Biochemist: Which surface of the target does the binder cover?

Structural biologist: A patch of strands and loops on the S1 motif domain of Escherichia coli small ribosomal subunit protein bS1, mixing hydrophobic and charged side chains. The structures and binding effects we discuss are all computed, not measured.

Biochemist: The target sequence is: GSIVRGVVVAIDKDVVLVDAGLKSESAIPAEQFKNAQGELEIQVGDEVDVALDAVEDGFGETLLSRE

The starting antibody Fv is: VH: QVQLKESGPGLVQPSQTLSLTCTVSGFSITDERMNWVRQATGRGLEWMGGVGANDYTHYNSALKSRLTITRDTSKSQVFLKMHSLQSEDTATYYCARPSIDLEHLTFYIDAWGQGTTVTVSS VL: DIQMTQSPASLSASLGETVTIECRASEDIEDSLAWYQQKPGKSPQLLIYNADTLDTGVPSRFSGSGSGTQYSLKINSLQSEDVASYFCQHSDGFRYTFGGGTKLELK

Structure prediction before any mutation:
Amino acid sequence: GSIVRGVVVAIDKDVVLVDAGLKSESAIPAEQFKNAQGELEIQVGDEVDVALDAVEDGFGETLLSRE
Amino acid sequence: QVQLKESGPGLVQPSQTLSLTCTVSGFSITDERMNWVRQATGRGLEWMGGVGANDYTHYNSALKSRLTITRDTSKSQVFLKMHSLQSEDTATYYCARPSIDLEHLTFYIDAWGQGTTVTVSS
Amino acid sequence: DIQMTQSPASLSASLGETVTIECRASEDIEDSLAWYQQKPGKSPQLLIYNADTLDTGVPSRFSGSGSGTQYSLKINSLQSEDVASYFCQHSDGFRYTFGGGTKLELK
Repeated sequence: GSIVRGVVVAIDKDVVLVDAGLKSESAIPAEQFKNAQGELEIQVGDEVDVALDAVEDGFGETLLSRE
Repeated sequence: QVQLKESGPGLVQPSQTLSLTCTVSGFSITDERMNWVRQATGRGLEWMGGVGANDYTHYNSALKSRLTITRDTSKSQVFLKMHSLQSEDTATYYCARPSIDLEHLTFYIDAWGQGTTVTVSS
Repeated sequence: DIQMTQSPASLSASLGETVTIECRASEDIEDSLAWYQQKPGKSPQLLIYNADTLDTGVPSRFSGSGSGTQYSLKINSLQSEDVASYFCQHSDGFRYTFGGGTKLELK
């Protein structure tokens, strides 16, 4: 799968919504953005890297920004 | 229990603005996405739009230019405003709560309001 | 945008018959499909999500199947309370698309 850069536009209860310039926003399970203590490590406006393949399979995978 | 109740005018005149309220109970809308769906008599269901966390909205592109969906989380209410009403806007309007199967990341609607019927006089 | 095409538009059947309603997607939706029942004068109610998973309390005579672009709702041994309109639905999480509906009547 491909990695794309997107912006967090909303944080719903179970999913984080990311706008990566695709045909629609991507919904990524919120658990992928939590640290070992269960704390969410992102906020609206953050840039995140996501795997396109995981989005196509119904699950997003977050790669931490190296920026 | 989860309940959704739409309210608004029953009869409106063309070119007027429609204002509807969905009042929810049994859950918090703060981090839930709420949708409006309408159905003309004897016709199919049409998704209109929704609003969720951070007041982030999505709209049906055919309605976007005249539709605004907002909410007041402290009152557990979701609102729909639609300008420039015409006879084809005659429909029953539903508010709806989506749900997600996280294992398969699939989205559906697990609760519907009772609906409120709006007739645009011709 | 993904389009959902539902057939037939209307259907008449007798008590005890098995009926099938079809839903086709314009592209592969990977089982992201739900079915709703709307009895006369009532709101829609969820029947099936994830293409084949029955919602709690839905009678086992209802079943869903399919994959890719082609999905079906089947009602075994039709009962009088099954008189309703049925709708399929797909969503990408934000936008929702419904099939045109199938009106089921008793013969």

Numbering runs sequentially along each chain. HC and LC mark the antibody's heavy and light chains, and unmarked residues are the target's. What does LC F94W do? In CDR-L3, LC Phe94 lies against Leu17, Glu25, Ser26 and Ala27.

Structural biologist: The mutant is expected to be a weaker binder than the starting design, our baseline. It has no reliable placement, so I can only suggest that the indole is too bulky there.

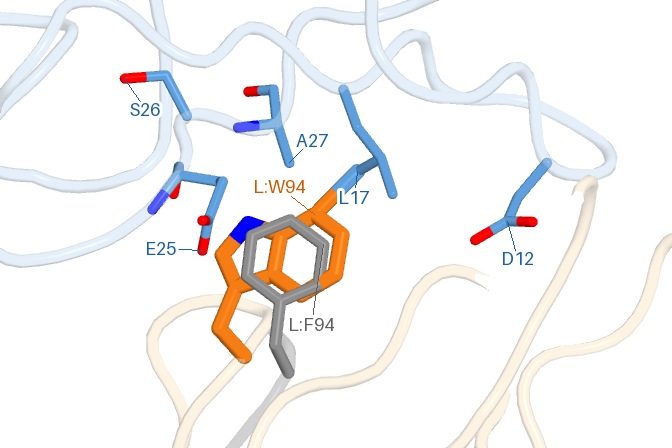
LC F94W near Asp12, Leu17, Glu25, Ser26 and Ala27, with the old side chain gray, the new one orange and target residues blue. Here and below, any dashes link polar atoms that lie close in one sampled model; the text counts only contacts that most of the models share.

Biochemist: What about HC G52P with Y56A, in CDR-H2? HC Gly52 grazes Asp12, while HC Tyr56 covers Val9, Ala10 and Glu25 and hydrogen-bonds to Glu25.

Structural biologist: That pair is far inferior by the score, and its pose is uncertain. Proline may distort the loop, and alanine lacks both ring and hydroxyl; either could be responsible.

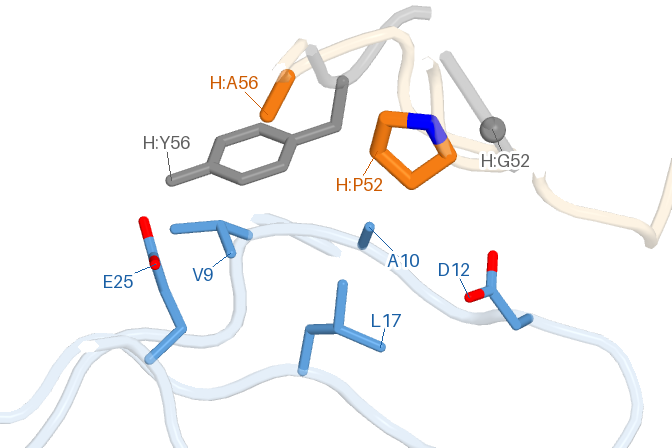
HC G52P and Y56A laid onto the baseline pose, near Val9, Ala10, Asp12, Leu17 and Glu25.

Biochemist: And HC E32Q with I100V? HC Glu32 in CDR-H1 brushes Lys13, and HC Ile100 in CDR-H3 rests on Asp14.

Structural biologist: This is expected to be a stronger binder and becomes the baseline. HC Gln32 hydrogen-bonds to Lys13, and HC Val100 keeps the Asp14 contact. Shedding negative charge near an acidic loop may help, but neither mutation is isolated.

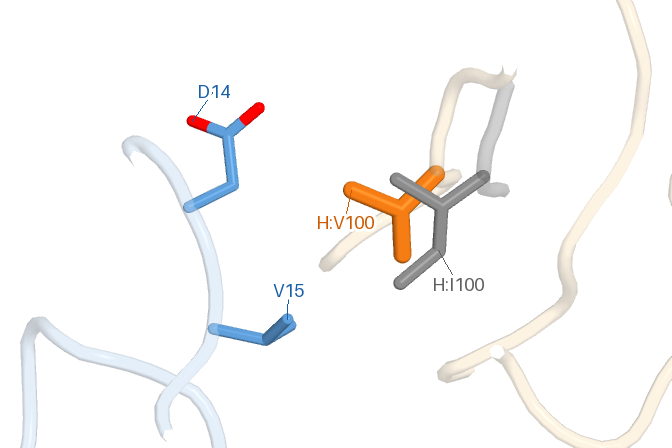
HC I100V beside Asp14 and Val15.

Biochemist: How does HC Y56L with L102H fare? HC Tyr56 sits on Val9 and Ala10 and bonds to Glu25; HC Leu102 leans on Asp14.

Structural biologist: We expect a much weaker binder, with no dependable pose. Leucine cannot supply the tyrosine's hydrogen bond, which may matter, though the histidine could also contribute.

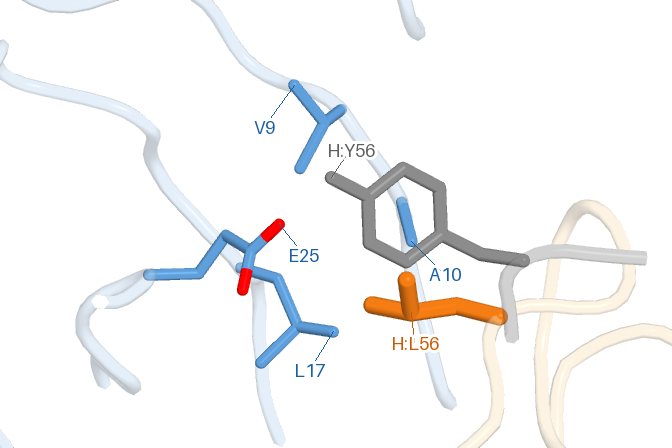
HC Y56L near Val9, Ala10, Leu17 and Glu25.

Biochemist: Take HC D31R with N54H. HC Asp31 touches Asp12 and Lys13, with a backbone-to-backbone hydrogen bond to Lys13. HC Asn54 touches Ala10 and bonds to the Ile11 backbone.

Structural biologist: By the score it is far inferior, and the complex is poorly defined. Arginine might repel Lys13, and histidine might fit badly against the strand.

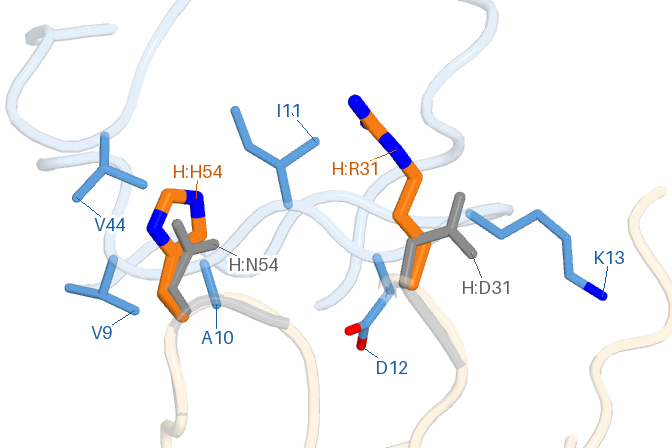
HC D31R and N54H laid onto the baseline pose, near Val9, Ala10, Ile11, Asp12, Lys13 and Val44.

Biochemist: LC Gly93 has no consistent contact with the target. What happens with LC G93N?

Structural biologist: The mutant is superior by the score and takes over as baseline. LC Asn93 meets Ser24 and hydrogen-bonds to it, while HC Leu105 gains contact with Phe59. The amide probably makes use of polar groups that glycine cannot reach.

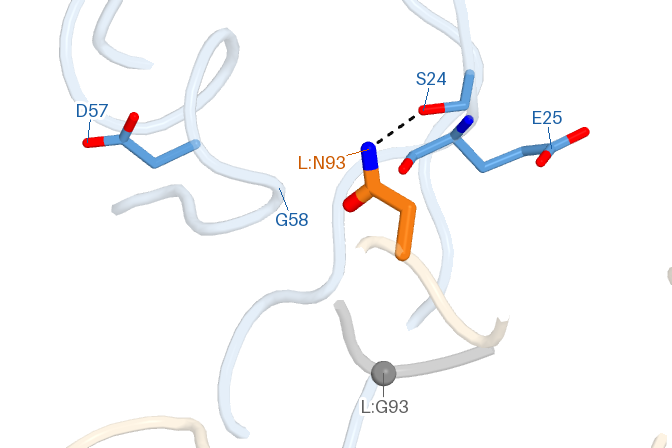
LC G93N near Ser24, Glu25, Asp57 and Gly58, with the old binder laid onto the new pose.

Biochemist: And HC F107Y, where the phenylalanine only skims Ala27?

Structural biologist: It is about level by the score, so the baseline stays. HC Tyr107 lies against Phe59, but that contact brings no evident gain.

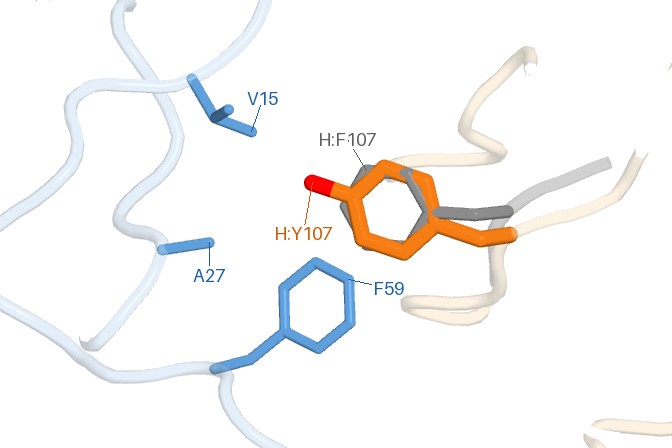
HC F107Y near Val15, Ala27 and Phe59.

Biochemist: Consider HC L102S with LC N93S. The leucine contacts Asp14, and the asparagine touches and bonds to Ser24.

Structural biologist: Expect a far weaker binder. HC Ser102 only grazes Pro29 and Glu31, and LC Ser93 just brushes Glu25, Ser26 and Ala27. HC Phe107 gains Val15, but HC Tyr56 and HC His58 lose their hydrogen bonds to Glu25. One or both serines may be too short to steady the interface.

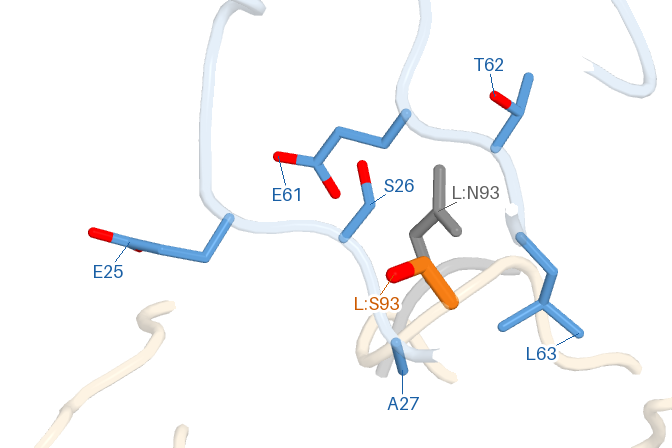
LC N93S near Glu25, Ser26, Ala27, Glu61, Thr62 and Leu63, with the old binder laid onto the new pose.

Biochemist: What of HC D31K alone? The aspartate still lies against Asp12 and Lys13, with its backbone bond to Lys13.

Structural biologist: It is far inferior by the score, with no trustworthy pose. Lysine could in principle keep a backbone bond, so I suspect its length or its positive charge beside Lys13. That also fits the arginine mutant.

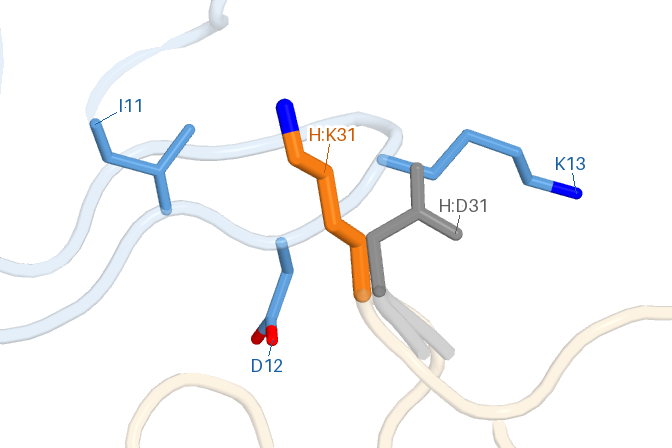
HC D31K laid onto the baseline pose, near Ile11, Asp12 and Lys13.

Biochemist: And HC Y56E? In this baseline the tyrosine spans Val9, Ala10, Leu17 and Glu25, bonding to Glu25.

Structural biologist: It is expected to be a weaker binder. HC Glu56 keeps only Ala10, and the pose moves. HC Val100 and HC Phe107 reach Val15 and LC Asn93 reaches Leu17, but HC Asp31 and HC Ala53 lose Asp12. Glutamate probably covers the hydrophobic strand poorly and may repel Glu25.

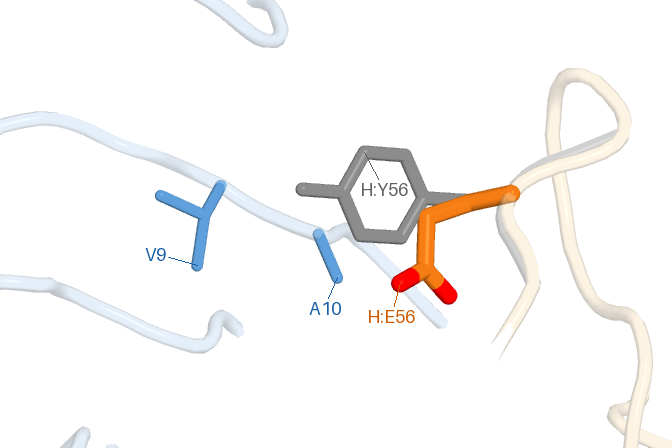
HC Y56E near Val9 and Ala10, with the old binder laid onto the new pose.

Biochemist: What about HC Y56I with L105F? The tyrosine has those same contacts, and HC Leu105 rests on Pro29 and Phe59.

Structural biologist: This mutant is inferior by the score. HC Ile56 touches Ala10 and Val44, and HC Phe105 touches Ala27 and Pro29. Contacts with Val15 and Leu17 appear elsewhere, but Asp12 loses its salt bridge to HC Arg33, its bond to HC Ala53 and its contact with HC Asp31. Hydrophobicity alone may not replace tyrosine, though the second mutation clouds that inference.

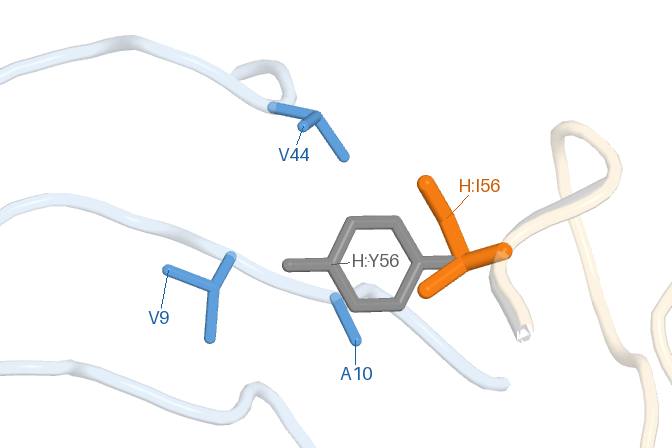
HC Y56I near Val9, Ala10 and Val44, with the old binder laid onto the new pose.

Biochemist: And HC N54D? Here the asparagine bonds to the Val9 backbone and touches Ala10 and Val44.

Structural biologist: It is expected to bind about equally well, and the baseline holds. HC Asp54 keeps Ala10 and bonds to the Ile11 backbone. A similarly sized hydrogen-bond acceptor seems to suffice.

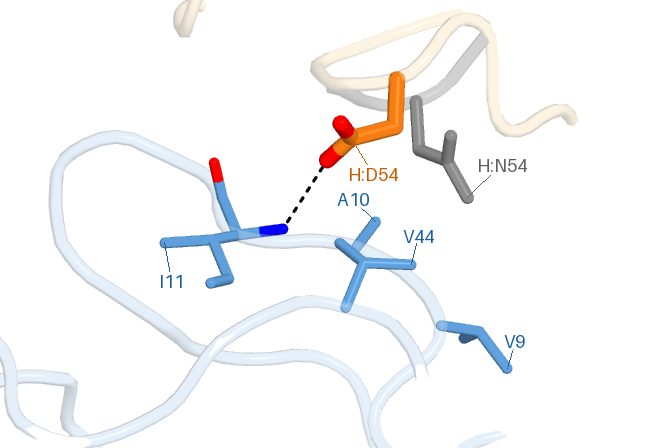
HC N54D near Val9, Ala10, Ile11 and Val44.

Biochemist: Take HC G52E with Y56L. The glycine is just within reach of Asp12, and the tyrosine covers Val9, Ala10, Leu17 and Glu25, with its bond to Glu25.

Structural biologist: A much weaker binder is expected, and no clear pose emerges. Glutamate could crowd or repel Asp12, but the tyrosine is gone too, so the blame cannot be divided.

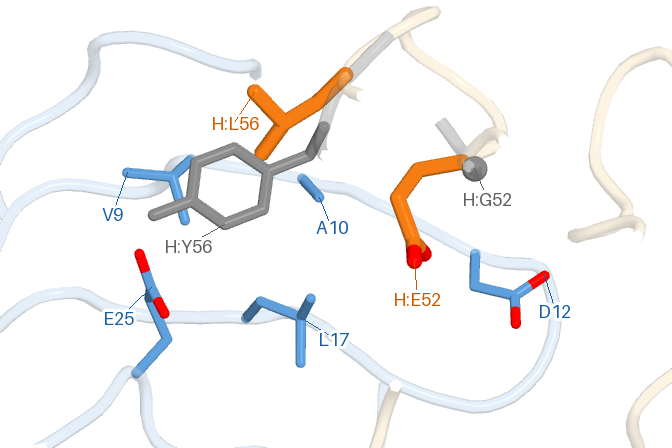
HC G52E and Y56L near Val9, Ala10, Asp12, Leu17 and Glu25.

Biochemist: How about HC A53G with H58L? HC Ala53 touches Asp12 and bonds to it through its backbone; HC His58 hydrogen-bonds to Glu25.

Structural biologist: The pair is superior by the score and becomes the baseline. HC Gly53 retains the backbone bond, and HC Leu58 lies against Glu25, which gains a salt bridge with LC Arg95. LC Asn93 trades its Ser24 bond for one to the Ala27 backbone and contact with Ser26. Replacing histidine may free Glu25 for the arginine, although glycine's flexibility could matter too.

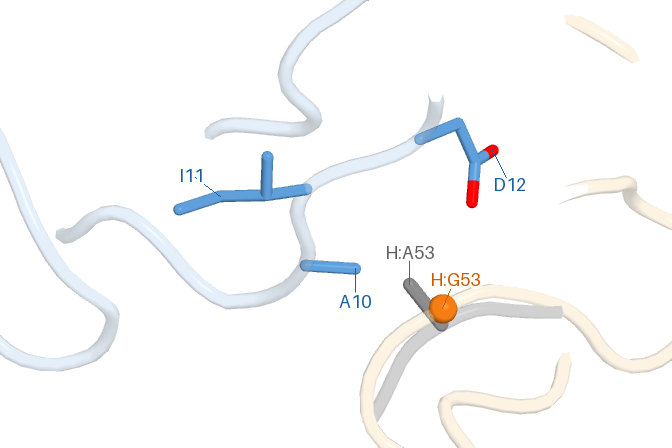
HC A53G near Ala10, Ile11 and Asp12.

Biochemist: And HC R33N, where the arginine forms a salt bridge with Asp12?

Structural biologist: That is expected to be a far weaker binder. HC Asn33 scarcely reaches Asp12. HC Asn54 also loses Ala10, HC Leu58 loses Glu25, and LC Phe94 loses Ala27. The salt bridge likely anchors its neighbors, and a short, neutral amide cannot stand in.

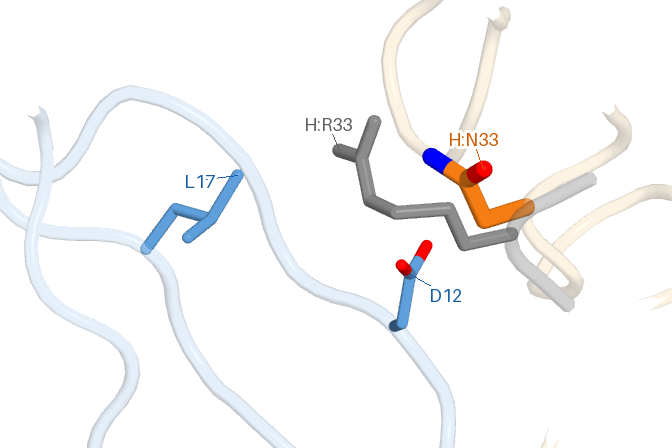
HC R33N near Asp12 and Leu17.

Biochemist: Which design comes out best overall?

Structural biologist: The one carrying HC E32Q, A53G, H58L and I100V with LC G93N. It is far superior to the start by the score, though its predicted interface is only moderately certain.

Its sequence is: VH: QVQLKESGPGLVQPSQTLSLTCTVSGFSITDQRMNWVRQATGRGLEWMGGVGGNDYTLYNSALKSRLTITRDTSKSQVFLKMHSLQSEDTATYYCARPSVDLEHLTFYIDAWGQGTTVTVSS VL: DIQMTQSPASLSASLGETVTIECRASEDIEDSLAWYQQKPGKSPQLLIYNADTLDTGVPSRFSGSGSGTQYSLKINSLQSEDVASYFCQHSDNFRYTFGGGTKLELK

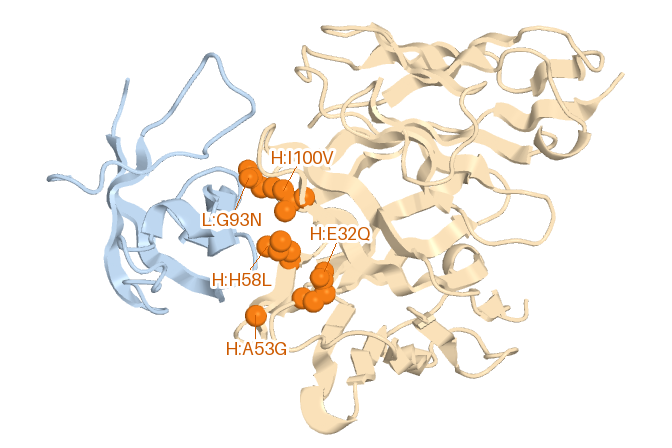
The whole final complex, target pale blue and binder pale orange, with side chains that differ from the start as orange spheres.

Biochemist: So what does this target want from a binder?

Structural biologist: The predictions favor arginine at HC 33 for Asp12, tyrosine at HC 56 for Val9, Ala10 and Glu25, and phenylalanine at LC 94 for Val15, Leu17 and Ala27. They favor asparagine at LC 93 to bond with the backbone of Glu25 and Ala27, and asparagine or aspartate at HC 54 for the Ile11 backbone.

In the best model, LC Arg95 pairs with Glu25, HC Asp31 and HC Gln32 hold Lys13, and HC Leu102 and HC Leu105 cover Pro29. HC Gln32 with HC Val100, and HC Gly53 with HC Leu58, are supported only as pairs.

The predictions argue against a long positive side chain at HC 31, tryptophan at LC 94, and giving up HC Arg33 or HC Tyr56. Replacing HC Gly52 or HC Leu102 also looks risky, though that evidence comes only from double mutants.